Shaping a nanobody against an ACT domain-containing protein

A histidine sits in a loop of our target, an ACT domain-containing protein from Phycisphaerae, close to a proline and an aspartate. Nearby, a helix carries hydrophobic side chains and an arginine. All structures and binding verdicts here come from computation, with no experimental measurement behind them.

The target sequence is: MFNIDTCTVYNFHLPDHPGVLLAFANRLRTADIPLKALWAQGKSKVDARIRCIPERDPQFRDFAQSAELELNEEIVVYITAIDSGGEFHKLLERIASANININEMQAVNFGGETGWMIWTDEEQIEPLIESIR

The starting nanobody is: DVQLVESGGGLVQPGGSLRLSCAASGDVDSIDITGWYRQAPGKQRELVATIAKNGRTAYADSVKGRFTISRDNAKNTVYLQMNSLRPEDTAVYYCNALILEGPDAGAQYWGQGTLVTVSS

Here is the predicted structure of the unmutated complex.
């Protein structure tokens, strides 16, 4: 059984340099801003893309404004299931049958529960949700 | 606090050159990385070049070989020498200072921006 929701992933950029992510993390800790998830990705020799899901969106947006971070927001479909085996394959079958393009997917499993985050075109978000119900 | 003031923008023909300056004042010794960003109309701000306190430089692929970032410590000024300019380089150019260590680790400061237009 899939539990389905949406969440916001916040994007911004920092220099691709040793110590930059640590400095950013220190600023979050000082401001008491917990995150649910964080991804850091080197896009080029000069630039790194940071994506995160905060525990409290308004708090993070206020922090980002005061820190002068240029945010982009992405709405992603967030799916969880108790993974007894084959749940990922079933999920993919439903998405393919609905003719929905997956632009990006992330999956994490902790002790038998798996979370999937799926990026698709904005107009396909509702059809994606319906395909999995 | 750190204050940054950019200058040197203007109108230039394709193939021409410009030199941007970013003068820093205030707590300038705290700056670990100075960067040049640019933002074309309707696009996101993108990082173009960086220079670290230790002199290490890095460039976006789109400007490598054409742009050179440098620093004059006596003047607390970072420069961006832009050669072989193309219409695609048209943007507002922003200077940024990033602090990596100490109680202000993670703090950023921005200048007001300087417009570069590359056009016939």
């Amino acid at each position: 059984m899939f539990n389905i929701d949406t969440c916001t992933v916040y994007n911004f950029h920092l220099p691709d340099h040793p110590g930059v992510l640590l400095a950013f993390a220190n600023r979050l800790r000082t401001a008491d801003i917990p995150l649910k998830a964080l991804w850091a990705q080197g896009k080029s020799k000069v630039d790194a893309r940071i994506r995160c899901i905060p525990e409290r969106d308004p708090q993070f947006r206020d922090f980002a404004q005061s820190a002068e971070l240029e945010l982009n927001e992405e709405i992603v479909v967030y799916i969880t299931a108790i993974d007894s085996g084959g749940e990922f394959h079933k999920l993919l079958e439903r998405i393919a049958s609905a003719n929905i393009n997956i632009n990006e997917m992330q999956a994490v499993n902790f002790g038998g529960e798996t979370g999937w985050m799926i990026w698709t075109d904005e107009e396909q978000i509702e059809p994606l949700i319906e395909s999995i119900r | 606090d750190v204050q940054l003031v950019e200058s040197g923008g203007g109108l230039v023909q394709p193939g021409g050159s410009l030199r941007l300056s970013c003068a820093a004042s205030g707590d300038v010794d705290s700056i670990d990385i100075t960067g040049w960003y640019r933002q074309a109309p309707g696009k996101q701000r993108e990082l173009v070049a960086t220079i670290a306190k230790n002199g290490r430089t890095a460039y976006a692929d789109s400007v490598k070989g054409r742009f050179t970032i440098s620093r004059d410590n006596a003047k607390n000024t970072v420069y961006l020498q832009m050669n072989s300019l193309r219409p695609e380089d048209t943007a507002v150019y922003y200077c940024n200072a990033l602090i990596l260590e100490g109680p202000d680790a993670g703090a950023q400061y921005w200048g007001q921006g300087t417009l570069v237009t590359v056009s016939s």

Numbering runs sequentially along each chain, without an antibody scheme. The nanobody's CDR1 and CDR2 meet the target's His17, its CDR3 reaches the target's helix at Val20, Ala23 and Arg27, and its framework also takes part. Substitutions are always in the nanobody, and each candidate is compared with the baseline, the best design so far.

What does Ala58Ile do in CDR2? It underperforms in silico by a wide margin. The alanine rests against the target's Val46, whereas with isoleucine no reliable complex emerges. A larger, branched side chain probably crowds this spot.

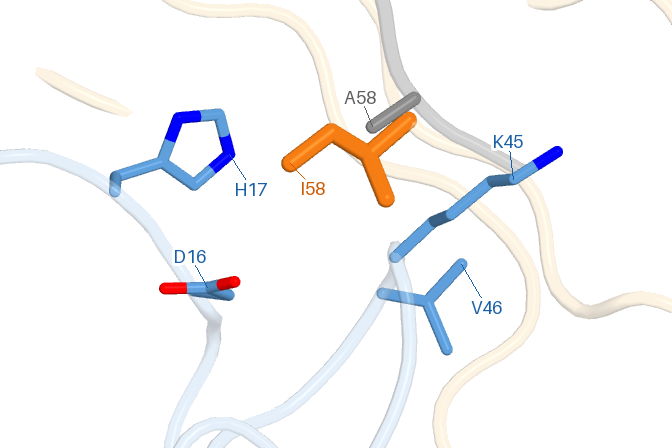
Ala58Ile near target His17 and Val46, with the old side chain gray, the new one orange and target residues blue. Dashes in these pictures mark polar contacts in a single prediction; the text goes by what most predictions agree on, which may be fewer bonds.

How does Thr50Phe, also in CDR2, fare? This candidate outperforms in silico and becomes the baseline. Threonine reaches only the target's Val46, while phenylalanine adds Pro15, Asp16 and His17, suggesting that a broad ring suits this loop surface. The binder's Arg56 gains hydrogen bonds to target His17 and the Asp16 backbone, although its Arg45 loses a salt bridge to target Glu70.

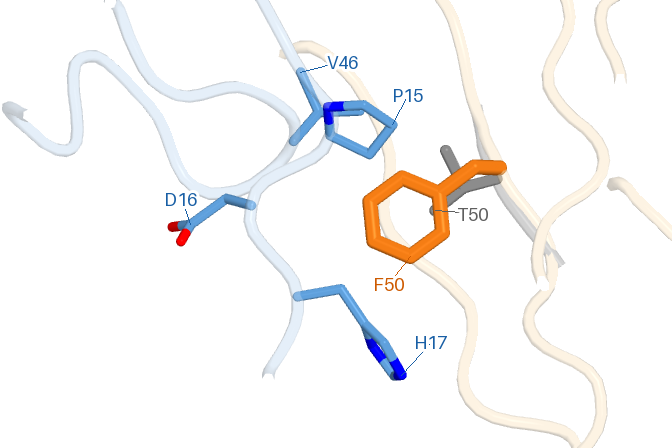
Thr50Phe with target Pro15, Asp16, His17 and Val46.

What about Leu100Ser in CDR3? It underperforms in silico. Leucine covers the target's Gly19 and Val20, but the small, polar serine holds no lasting contact. The binder's Leu98 also leaves target Pro15 and Val20, so the two leucines may work as one hydrophobic patch.

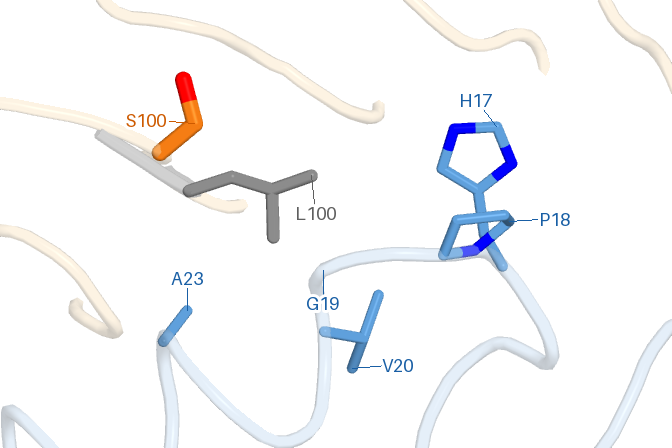
Leu100Ser near target Gly19, Val20 and Ala23.

Does Ala105Pro in CDR3 change anything? It draws level in silico, and the baseline stays. Proline keeps alanine's contact with target Ala23 and adds Asn26, without evident benefit.

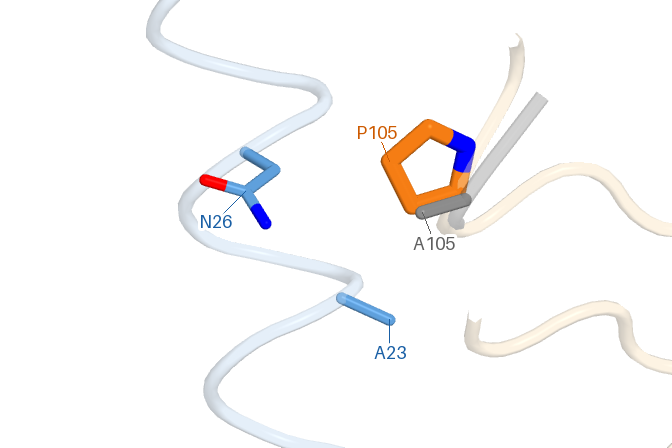
Ala105Pro with target Ala23 and Asn26.

What happens when Ile33Val, Phe50Pro, Arg56Gln and Gly106Ala come together? The candidate badly underperforms in silico. No credible pose is found. In the baseline, the first three positions all meet target His17, and the binder's Gly106 backbone hydrogen-bonds to target Arg27. Losing the ring is a plausible cause, but no substitution is isolated.

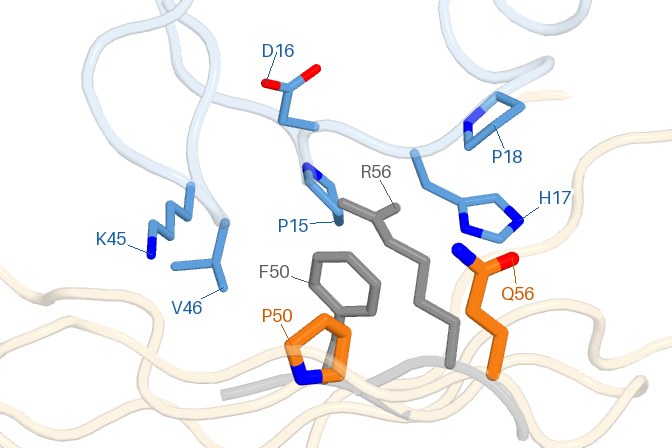
Phe50Pro and Arg56Gln near target Pro15, Asp16, His17 and Val46.

And Tyr59Ala in CDR2? The result in silico is a tie, so tyrosine stays. Both side chains only graze target Val46, suggesting that this ring contributes little. A backbone hydrogen bond from binder Arg45 to target Glu70 disappears at no apparent cost.

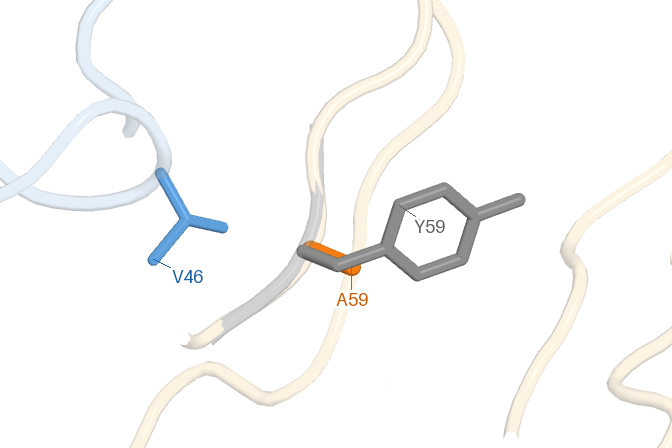
Tyr59Ala beside target Val46.

How do Ile33Val, Ala52Lys, Tyr59Phe and Ala107Ile fare as a group? They underperform severely in silico. The complex can no longer be placed with confidence. Originally, binder Ile33 lies against target Pro15 and His17, and binder Ala52 against that same histidine, while the other two hardly reach the target. A long lysine may not fit there, though the blame cannot be assigned.

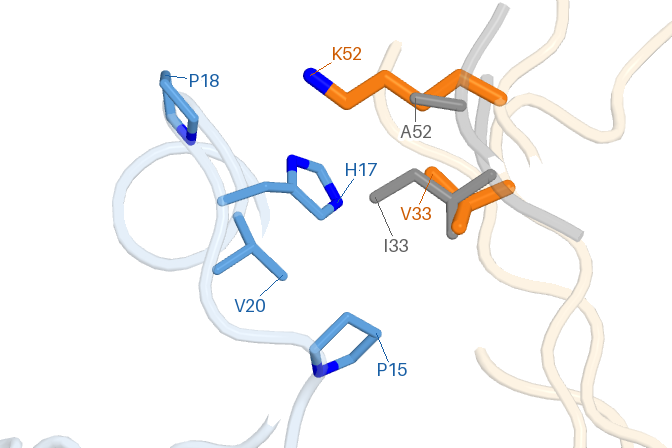
Ile33Val and Ala52Lys near target Pro15 and His17.

What does Ala52Leu do alone in CDR2? It underperforms heavily in silico. Alanine's contact with target His17 gives way to a complex with no dependable pose. Space beside the histidine seems limited, which could also account for the lysine candidate.

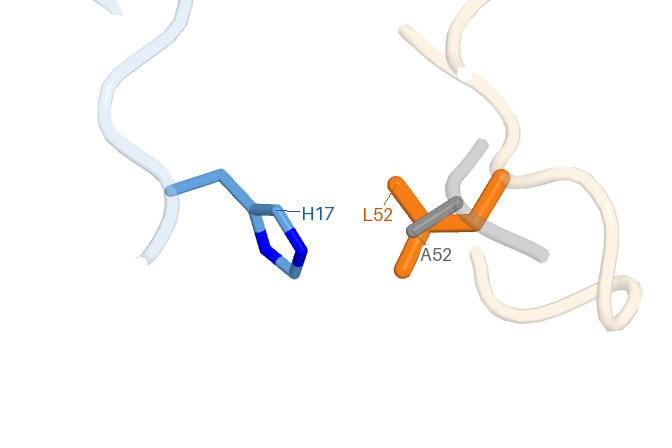
Ala52Leu beside target His17.

Does Ala107Ser in CDR3 matter? It matches the baseline in silico and is not kept. Either residue merely brushes target Arg27, so the added hydroxyl appears to find no useful partner.

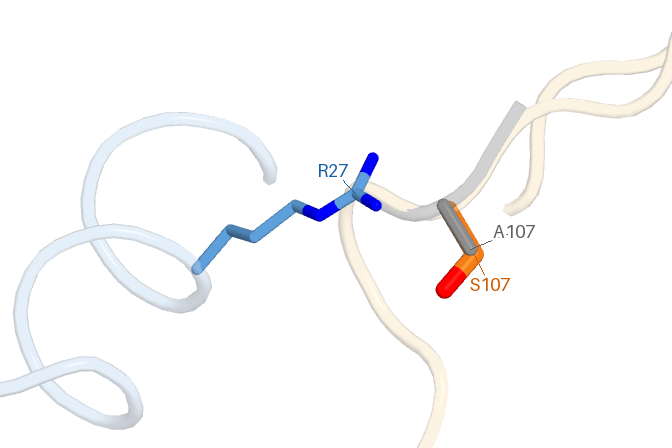
Ala107Ser beside target Arg27.

What comes of Phe50Tyr, Asn54Phe, Ala58Val and Ala107Ser? Together they underperform in silico. Tyrosine adds hydrogen bonds to target His17 and the Asp16 backbone, and valine reaches target Lys45 as well as Val46. However, binder Phe54 loses asparagine's faint touch on target His17, binder Ala52 and Arg56 stop packing against it, and Arg56 loses its bond to target Asp16. Ser107 remains peripheral. The new contacts may come at the expense of established ones.

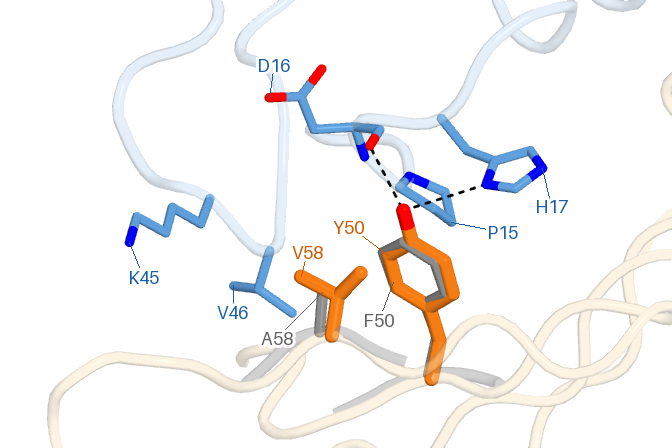
Phe50Tyr and Ala58Val with target Asp16, His17, Lys45 and Val46.

What about Asn54Asp and Arg56Glu in CDR2, with Ala105Pro and Gly106Met in CDR3? This combination outperforms in silico, and all four enter the baseline. Glycine offers only a backbone hydrogen bond to target Arg27, whereas methionine nestles among target Leu14, Ala23, Phe24, Arg27 and Leu69. Proline shifts from alanine's place on target Ala23 to Asn26 and Arg27, taking over the backbone bond, and binder Asp104 gains a salt bridge to that arginine. Glutamate keeps the hydrogen bond to target His17 but not to Asp16, and position 54 stays marginal. Filling a hydrophobic pocket is an appealing explanation, particularly as proline alone is neutral, but methionine is never tested separately.

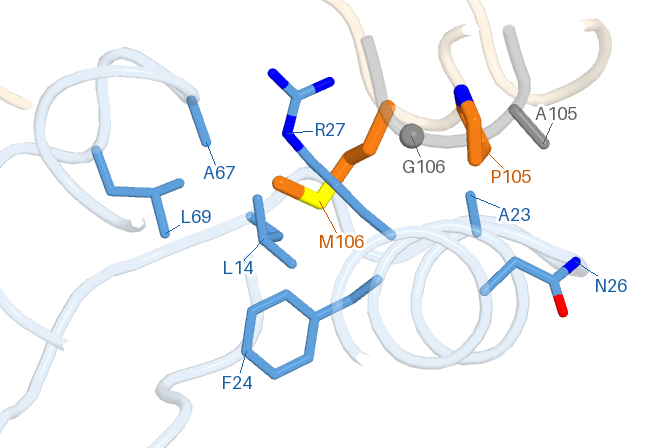
Gly106Met and Ala105Pro with target Leu14, Ala23, Phe24, Asn26, Arg27 and Leu69.

Where do Phe50Thr, Asp54Asn, Ala58Gly and Met106Phe lead? To a candidate that underperforms in silico. Phenylalanine at 106 meets the same target residues as methionine, but threonine retreats to target Val46 alone, glycine scarcely reaches it, and binder Asn54 and Glu56 lose touch with target His17. The cost probably lies in CDR2, consistent with the earlier gain from its ring.

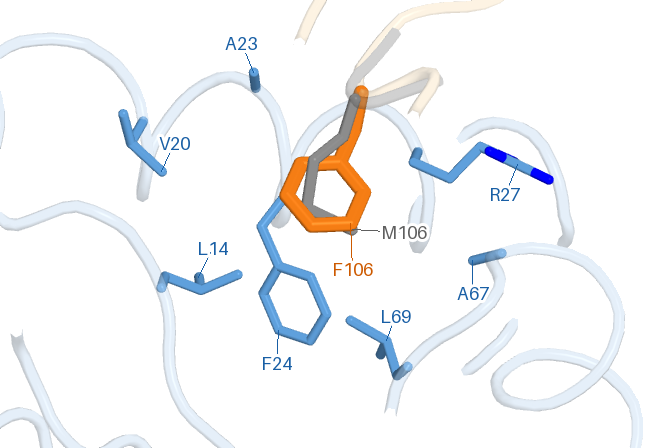
Met106Phe among target Leu14, Ala23, Phe24, Arg27 and Leu69.

And Phe50Tyr, Ala52Asn, Tyr59Arg and Leu98Ile? They break even in silico, leaving the baseline unchanged. Tyrosine keeps the ring's contacts and hydrogen-bonds to the target's Asp16 backbone. Asparagine adds a hydrogen bond to target His17, while binder Glu56 loses its own, perhaps an even trade. Isoleucine still meets target Pro15, and position 59 remains at the edge. Position 52 can evidently hold a modest polar side chain, at least in this company.

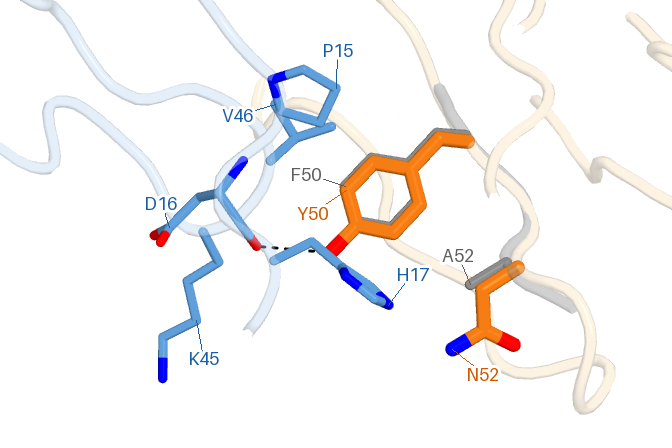
Phe50Tyr and Ala52Asn with target Pro15, Asp16, His17 and Val46.

Does Tyr59His make a difference? In silico it is on a par with the baseline, which stands. Histidine skims target Lys45 and Val46, where tyrosine skims only the valine, again suggesting a peripheral position.

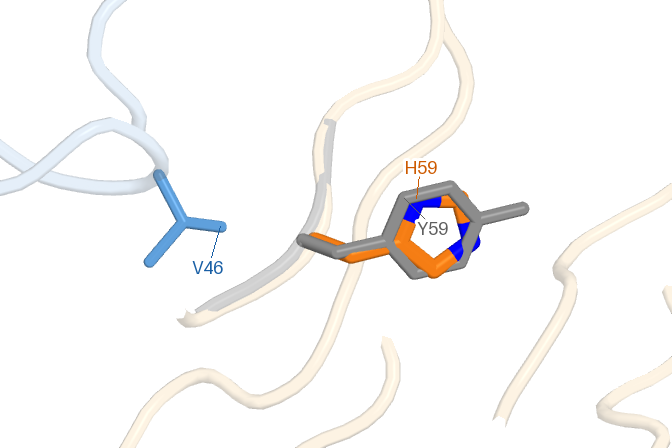
Tyr59His beside target Val46.

What does Leu98Met do in CDR3? It outperforms in silico, giving a new baseline. Both residues lie against target Pro15, so the contacts do not explain the gain. The flexible, unbranched methionine may simply fit more comfortably.

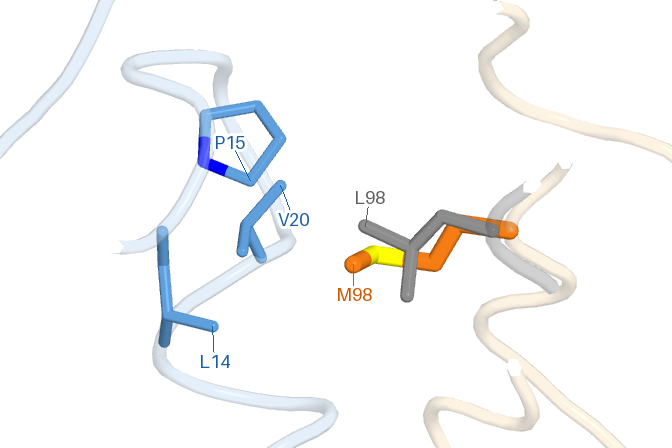
Leu98Met near target Leu14, Pro15 and Val20.

How does Pro105Gln fare? It underperforms in silico. Glutamine still meets target Asn26 and Arg27, but the backbone bond to the arginine passes to binder Met106, which stops packing against it, and binder Asp104 loses its salt bridge. Proline's rigidity may help arrange this version of CDR3, although it brings no gain while position 106 is glycine.

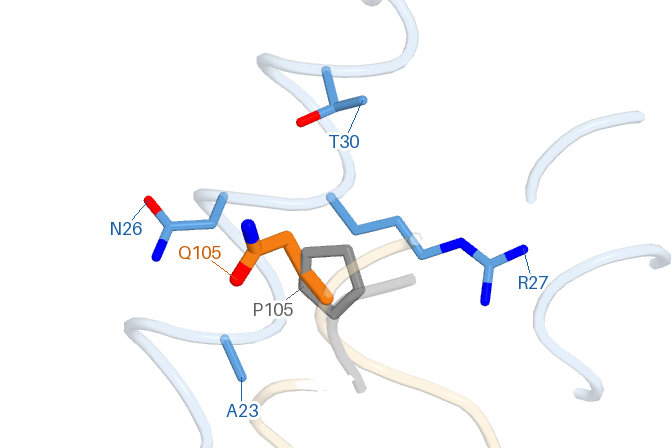
Pro105Gln with target Asn26 and Arg27.

And what of Ala58Tyr? This candidate underperforms in silico. Alanine sits against target Lys45 and Val46, but tyrosine meets His17 instead. Binder Ala52 loses its contact with that histidine, Glu56 its hydrogen bond to it, and Phe50 its contact with target Asp16. Bulk here appears to displace the neighbors.

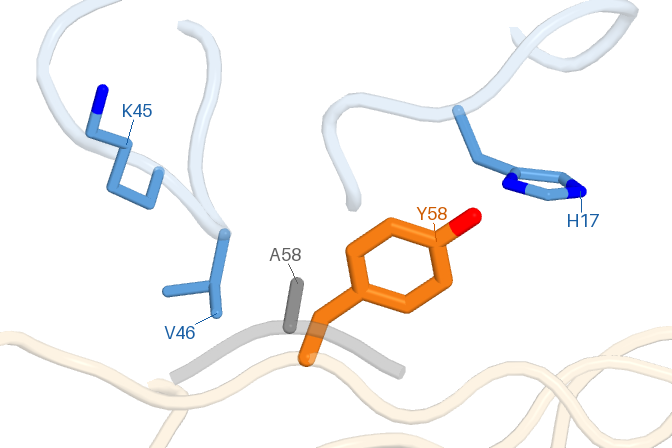
Ala58Tyr near target His17, Lys45 and Val46.

The best design overall carries Thr50Phe, Asn54Asp, Arg56Glu, Leu98Met, Ala105Pro and Gly106Met. It far outperforms the starting nanobody in silico, with a confidently predicted interface.

Its sequence is: DVQLVESGGGLVQPGGSLRLSCAASGDVDSIDITGWYRQAPGKQRELVAFIAKDGETAYADSVKGRFTISRDNAKNTVYLQMNSLRPEDTAVYYCNAMILEGPDPMAQYWGQGTLVTVSS

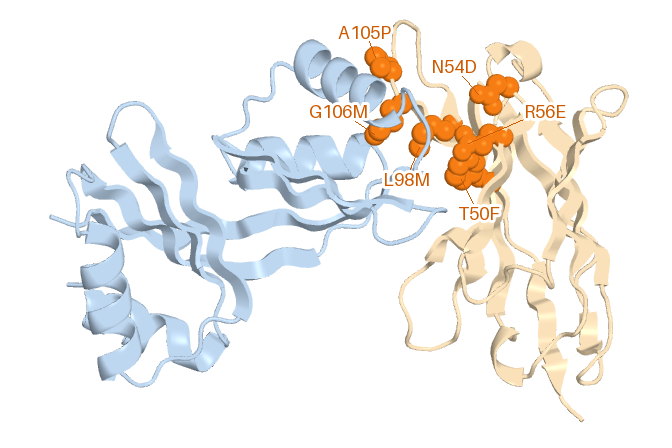
The final complex, with the target pale blue, the binder pale orange and side chains that differ from the start as orange spheres.

So what does this target want? Along its Pro15 to His17 loop and Val46, the predictions favor an aromatic ring at binder position 50, flanked by alanines at 52 and 58, with a hydrogen-bonding partner for target His17 such as binder Glu56. In CDR3 they favor methionine at 98 against target Pro15 and a hydrophobic side chain at 100 against target Val20. They also favor, as a set, a large hydrophobic residue at 106 beside target Leu14 and Phe24, with binder Pro105 and Asp104 engaging target Arg27. Binder positions 59 and 107 look tolerant of the single substitutions tried. The predictions argue against bulky side chains at 52 or 58, serine at 100, glutamine in place of Pro105, and giving up the ring at 50.